The target is a carbohydrate-binding module family 20 domain-containing protein from Streptomyces.

Target sequence: MAESSVVATFNVTAYTRWGQQVHVTGDRPELGSWNPDKAVPLSSAAYPTWSATVVLPANTPVEYKYVIKGDNAPVVWESGLNRSTVTPPTGTYITHENFRD

Starting nanobody, numbered sequentially along the chain: QVQLVESGGGLVQAGGSLRLSCAASGILVRLSIMAWYRQDPGKQRALVARIYPGGDTKYDDSVKGRFTISRDNAKNTVHLQMNSLKPEDTAVYYCNAFSPRNSREYWGQGTQVTVSS

In silico complex, binder last:
């Protein structure tokens, strides 16, 4: 039986200064296992919406959080509790969220 | 209520070893970013070593090859094995935890390490 994956699209609205970039990290290896150095960078092409696509296993609990990284600055973790979901059995998982200051 | 309690500091001759321990309560070490920082007199706290939930580690260049951070998830503890100690390693060492769960940072009270010539 083949392993199942889903395509997860992370969209988050965040207002940043020049030189900052939004990333997503989480408890999955695909999200860097909470290491900001391995976090997935998001594209600002549709600023202020930041977006990235990550392949994750299906039917899998995932916790994640957005971070802002900048030159010579500490990593800024969004506030609040970890975001959590269980990925669907097939198809896609899409978020439309706001960075929590 | 989160607490971090350091132990294992003390006075040691140069070239010697110490093992620092940090006992955590109120948070899970396995789900946290754990670190050791040190503070030299008159300076800001500086990162010594960090361990991430996935097991990745990071070290300050001045301690690479001499210090090892590790954790025991079952006992909910973090350790810093300090070998080949030098007088410049003299500092107060602090256990630090960052919980991604709620984006909160926690500090221990510190333990003094003094390395004599």

All structures and outcomes here are computed predictions, and none has been measured.

## Variant 1

What does D56T, which puts a small neutral side chain in the binder's CDR2, do to the starting design?

Result: A large predicted loss. Binder Asp56 makes a hydrogen bond to target Asn35 and a salt bridge with target Lys38. Threonine has no charge to offer the lysine, which may be why the variant cannot be placed reliably. The starting design remains the incumbent, the best so far.

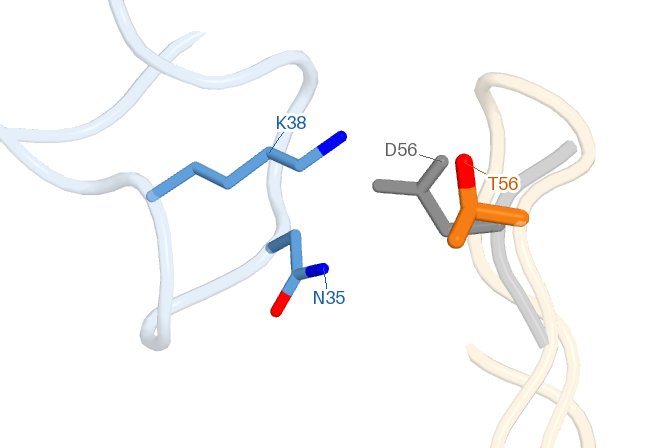
D56T overlaid on the incumbent's pose near target Asn35 and Lys38, with the old side chain gray, the new one orange and target residues blue. Throughout, dashed lines are the polar contacts of just the one model drawn; only those that persist from model to model count as bonds in the text.

## Variant 2

How does Y52S/P53A, shrinking two adjacent CDR2 residues, compare with the incumbent?

Result: It scores far below. Binder Tyr52 lies against target Asn35 and Pro36, and binder Pro53 against target Trp34. The smaller side chains probably cover less of this target loop, but the new pose is uncertain and neither swap can be blamed alone.

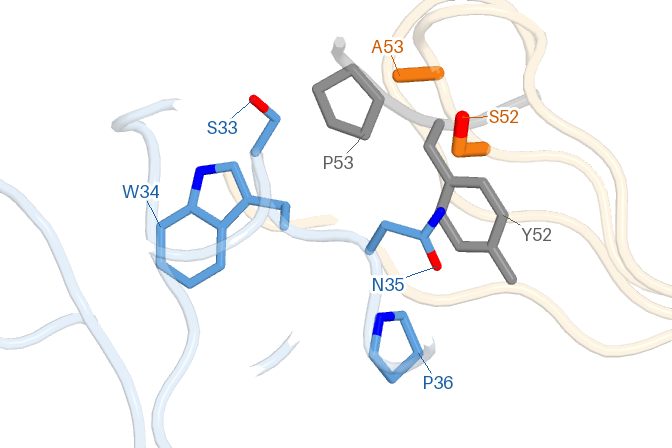
Y52S/P53A with target Ser33, Trp34, Asn35 and Pro36.

## Variant 3

What follows from D56Q, which trades the CDR2 acid for a longer amide?

Result: The variant is expected to be a much weaker binder. It has no dependable pose. Glutamine could in principle hydrogen-bond to target Asn35, but like threonine it cannot replace the salt bridge with target Lys38.

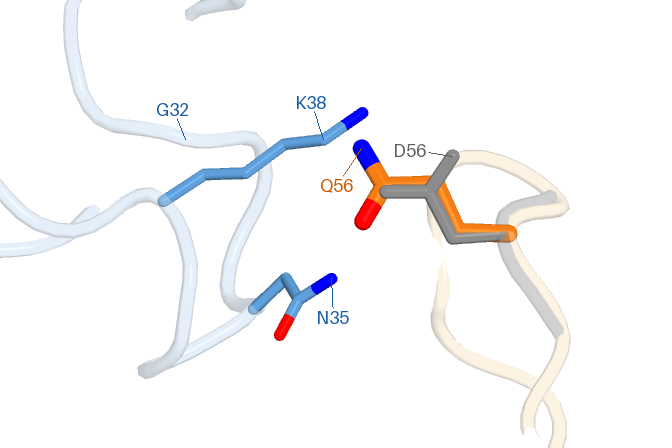
D56Q overlaid on the incumbent's pose, with target Gly32, Asn35 and Lys38.

## Variant 4

How does the binder fare with two new aromatic residues in CDR2, P53W/K58Y?

Result: The predicted loss is large. In the incumbent, Pro53 touches target Trp34 and Lys58 forms a salt bridge with target Asp37. Added bulk at the first site or lost charge at the second could be responsible, and the new complex is too uncertain to tell.

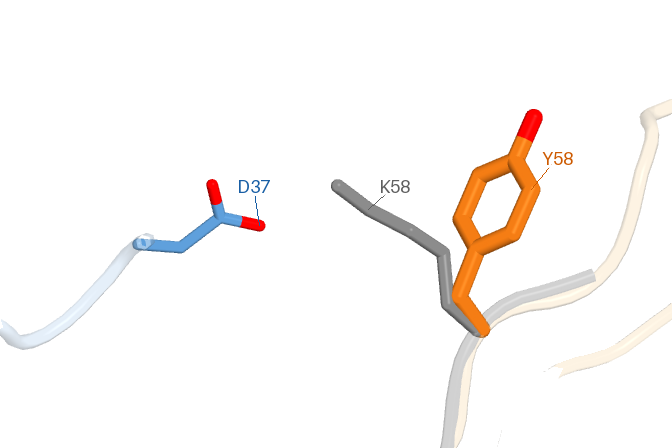
K58Y overlaid on the incumbent's pose beside target Asp37.

## Variant 5

What happens when P53M alone replaces the CDR2 proline with a flexible hydrophobic chain?

Result: The variant scores far below the incumbent. The proline's contact with target Trp34 gives way to an unreliable pose. Hydrophobic character seems insufficient here, perhaps because proline's ring also restrains the loop backbone.

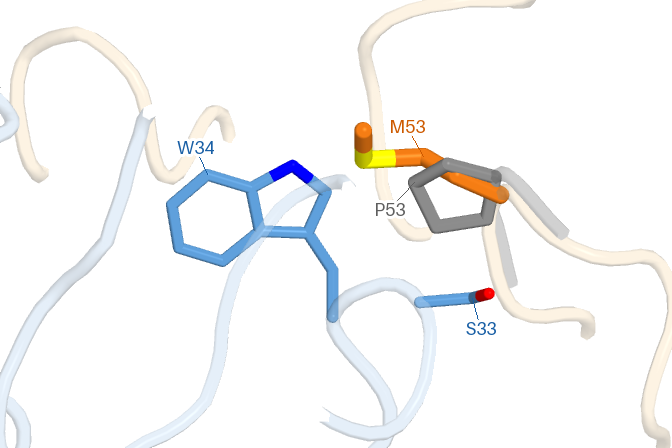
P53M with target Ser33 and Trp34.

## Variant 6

What is the effect of N102T, an exchange of small polar residues in CDR3?

Result: A predicted gain, making this variant the incumbent. Both asparagine and threonine only graze target Lys65, Gly80 and Leu81, so the contacts do not explain the improvement.

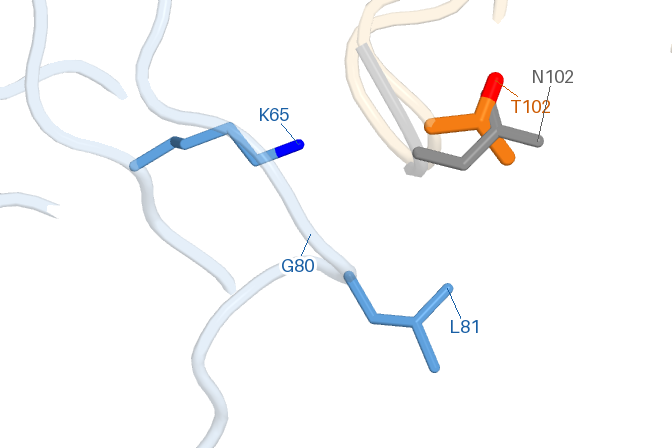
N102T with target Lys65, Gly80 and Leu81.

## Variant 7

Where does I33N/P53R rank, with an amide in CDR1 and a positive charge in CDR2?

Result: Far below the incumbent. Binder Ile33 and Pro53 rest against target Trp77 and Trp34, respectively. Polar replacements plausibly suit those rings less well, though there is no trustworthy pose and the two effects cannot be separated.

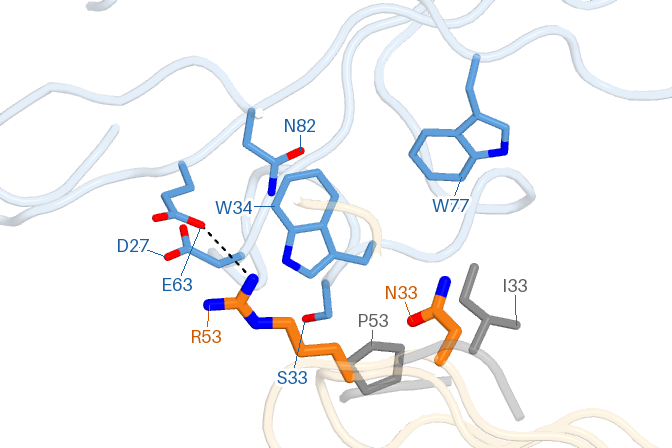
I33N/P53R with target residues including Trp34 and Trp77.

## Variant 8

How does S103Y, which enlarges a hydroxyl-bearing CDR3 residue, affect the incumbent?

Result: It is expected to make a much weaker binder. Binder Ser103 hydrogen-bonds to target Lys65 and the backbone of target Glu78. Tyrosine holds its hydroxyl much farther out and may forfeit those bonds, but its contacts cannot be established in this variant.

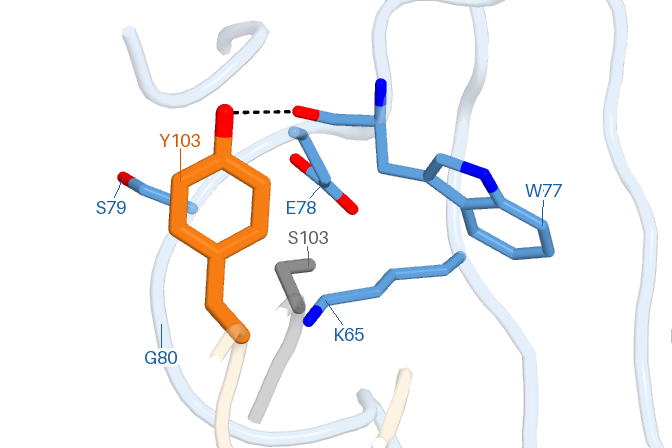
S103Y with target Lys65 and Trp77 through Gly80.

## Variant 9

What comes of P100I/R101H, two neighboring swaps in CDR3?

Result: The variant scores above the incumbent and replaces it, keeping N102T. Like the proline, binder Ile100 contacts target Trp34 and Trp77 and hydrogen-bonds through its backbone to target Lys65.

Binder His101 retains the arginine's backbone hydrogen bonds with target Lys65 and Asn82. It also settles against target Leu81 and Asn82 and adds hydrogen bonds to that asparagine's side chain and backbone. A compact ring that can donate and accept hydrogen bonds appears well suited there, although neither swap is tested alone.

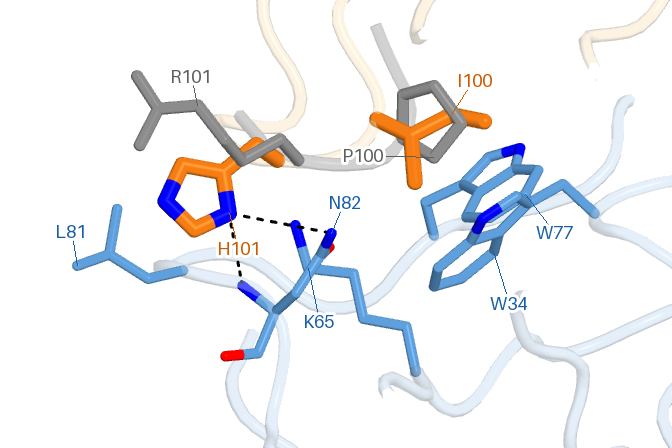
P100I/R101H with target Trp34, Lys65, Trp77, Leu81 and Asn82.

## Variant 10

How does CDR3 respond to a pair of tryptophans, F98W/I100W?

Result: With a large predicted loss. Binder Phe98 already meets target Trp77, and binder Ile100 touches both that residue and target Trp34. The variant has no convincing placement, possibly because the larger rings crowd this patch.

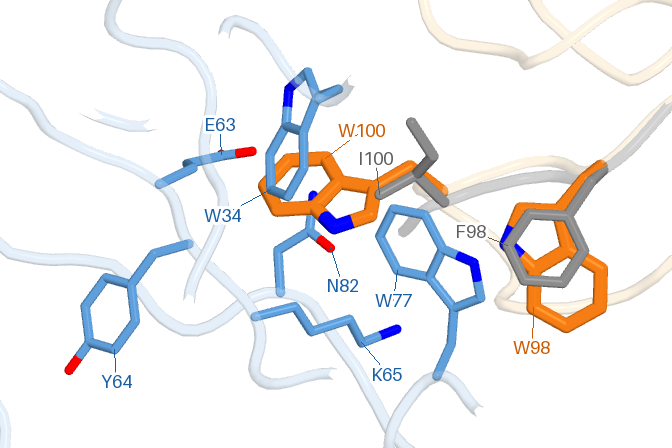
F98W/I100W overlaid on the incumbent's pose, with target residues including Trp34, Lys65 and Trp77.

## Variant 11

What does S103Y do in a CDR3 that now carries P100I/R101H?

Result: It scores about level with the incumbent, which stays. The serine's hydrogen bonds to target Lys65 and Glu78 disappear, as does binder His101's backbone bond to Lys65. In return, the tyrosine lies along target Trp77, Glu78 and Ser79 and hydrogen-bonds to the Trp77 backbone, apparently an even trade. The same swap brings a large predicted loss in variant 8, so its effect depends on the surrounding loop.

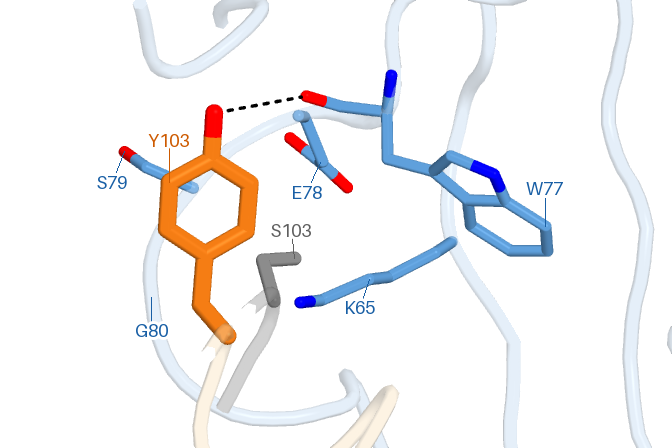
S103Y beside target Lys65, Trp77, Glu78, Ser79 and Gly80.

## Variant 12

How does D56E, which lengthens the CDR2 acid by one carbon, compare?

Result: It is expected to be a weaker binder. Glutamate keeps the hydrogen bond to target Asn35 and the salt bridge with target Lys38, and also leans against that lysine, so the contacts do not account for the drop. The loss is milder than with threonine or glutamine on the starting design, suggesting that charge matters most and length matters too.

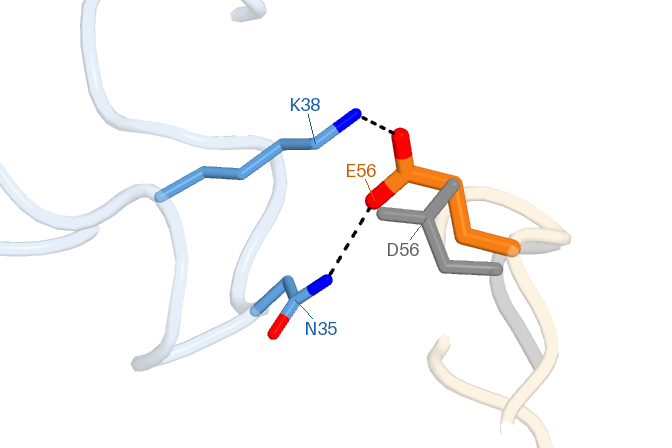
D56E with target Asn35 and Lys38.

## Variant 13

What happens with P53W/S103W, which adds a tryptophan to both CDR2 and CDR3?

Result: The variant falls far below the incumbent. Bulky rings replace the proline touching target Trp34 and the serine bonded to target Lys65 and Glu78. Either could disturb the fit, and no reliable pose emerges to show which.

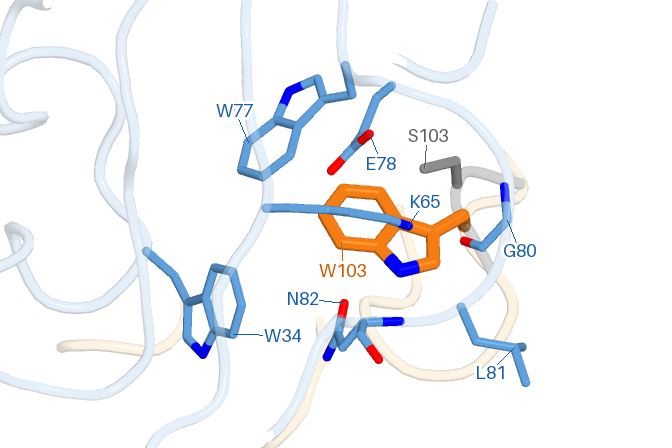
S103W overlaid on the incumbent's pose, with target residues including Lys65, Trp77 and Glu78.

## Variant 14

Where does P53L, a branched hydrophobic swap in CDR2, leave the design?

Result: At a large predicted loss. Leucine still contacts target Trp34, so the contacts give no explanation. Together with P53M, this suggests that proline's compact shape or backbone restraint is what counts.

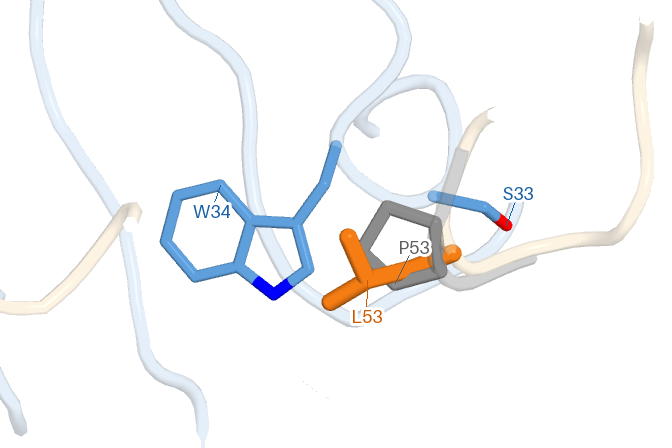
P53L with target Ser33 and Trp34.

## Variant 15

What is the effect of T102Y, which brings an aromatic ring into CDR3?

Result: The variant is expected to be a stronger binder and becomes the incumbent. Threonine only brushes target Lys65, Gly80 and Leu81, whereas tyrosine rests against Leu81. Its broad ring probably covers hydrophobic surface that the shorter threonine and asparagine hardly reach.

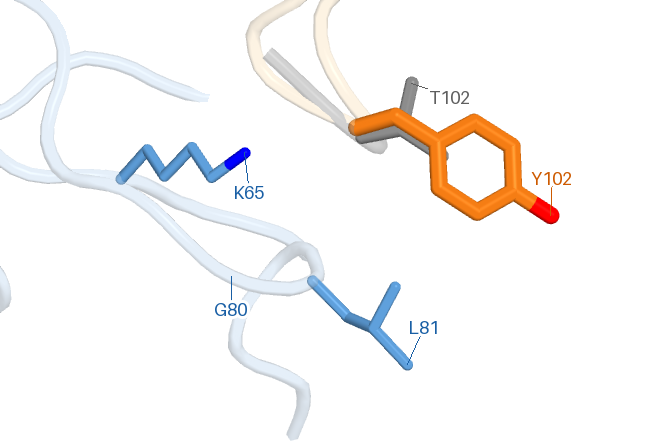
T102Y with target Lys65, Gly80 and Leu81.

## Variant 16

How does G54Q/D56F, enlarging two CDR2 residues, fare?

Result: It scores far below the incumbent. Binder Gly54 makes only glancing contact with target Ser33, while binder Asp56 bonds to target Asn35 and Lys38. Phenylalanine can make neither bond, and losing glycine may also strain the loop. The pose is uncertain, as is each swap's share of the loss.

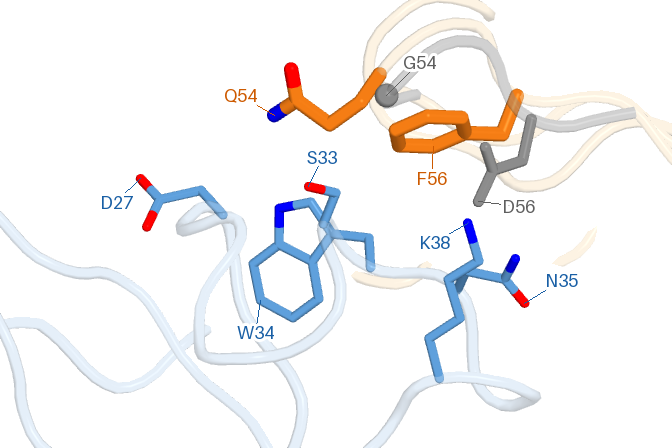
G54Q/D56F with target residues including Ser33, Asn35 and Lys38.

## What the predictions favor

The best design is variant 15, which carries P100I/R101H/N102Y relative to the start. It scores far above the starting nanobody, and its interface is predicted with confidence.

Final sequence: QVQLVESGGGLVQAGGSLRLSCAASGILVRLSIMAWYRQDPGKQRALVARIYPGGDTKYDDSVKGRFTISRDNAKNTVHLQMNSLKPEDTAVYYCNAFSIHYSREYWGQGTQVTVSS

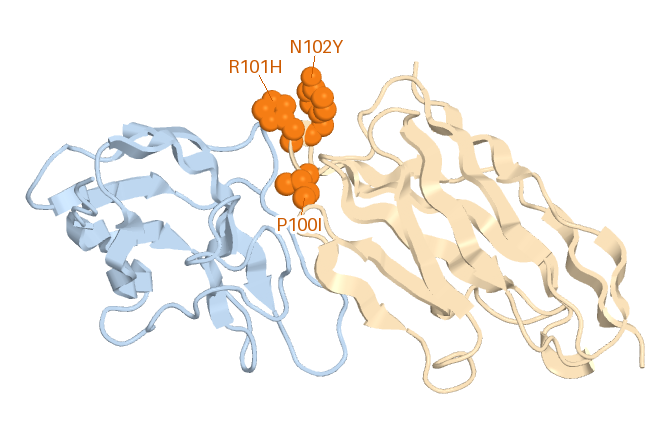
The whole final complex, with the target pale blue, the binder pale orange and side chains that differ from the start as orange spheres.

Against the target loop from Trp34 to Lys38, the predictions favor the original CDR2. The clearest preferences are binder Pro53 against target Trp34, and the short acid Asp56 facing target Asn35 and Lys38. Binder Tyr52 supplies a ring over target Asn35 and Pro36, and binder Lys58 a positive charge for target Asp37, though neither is varied alone.

Target Trp77 is met by hydrophobic side chains at binder positions 33, 98 and 100. The predicted gains all come from CDR3: isoleucine at 100 together with a hydrogen-bonding histidine at 101 beside target Asn82, and threonine or, better, tyrosine at 102 beside target Leu81. At binder position 103, a small serine serves target Lys65 and Glu78, and tyrosine at best matches it.

The predictions argue against replacing binder Pro53, neutralizing or lengthening binder Asp56, and putting tryptophans at binder positions 98 and 100 together.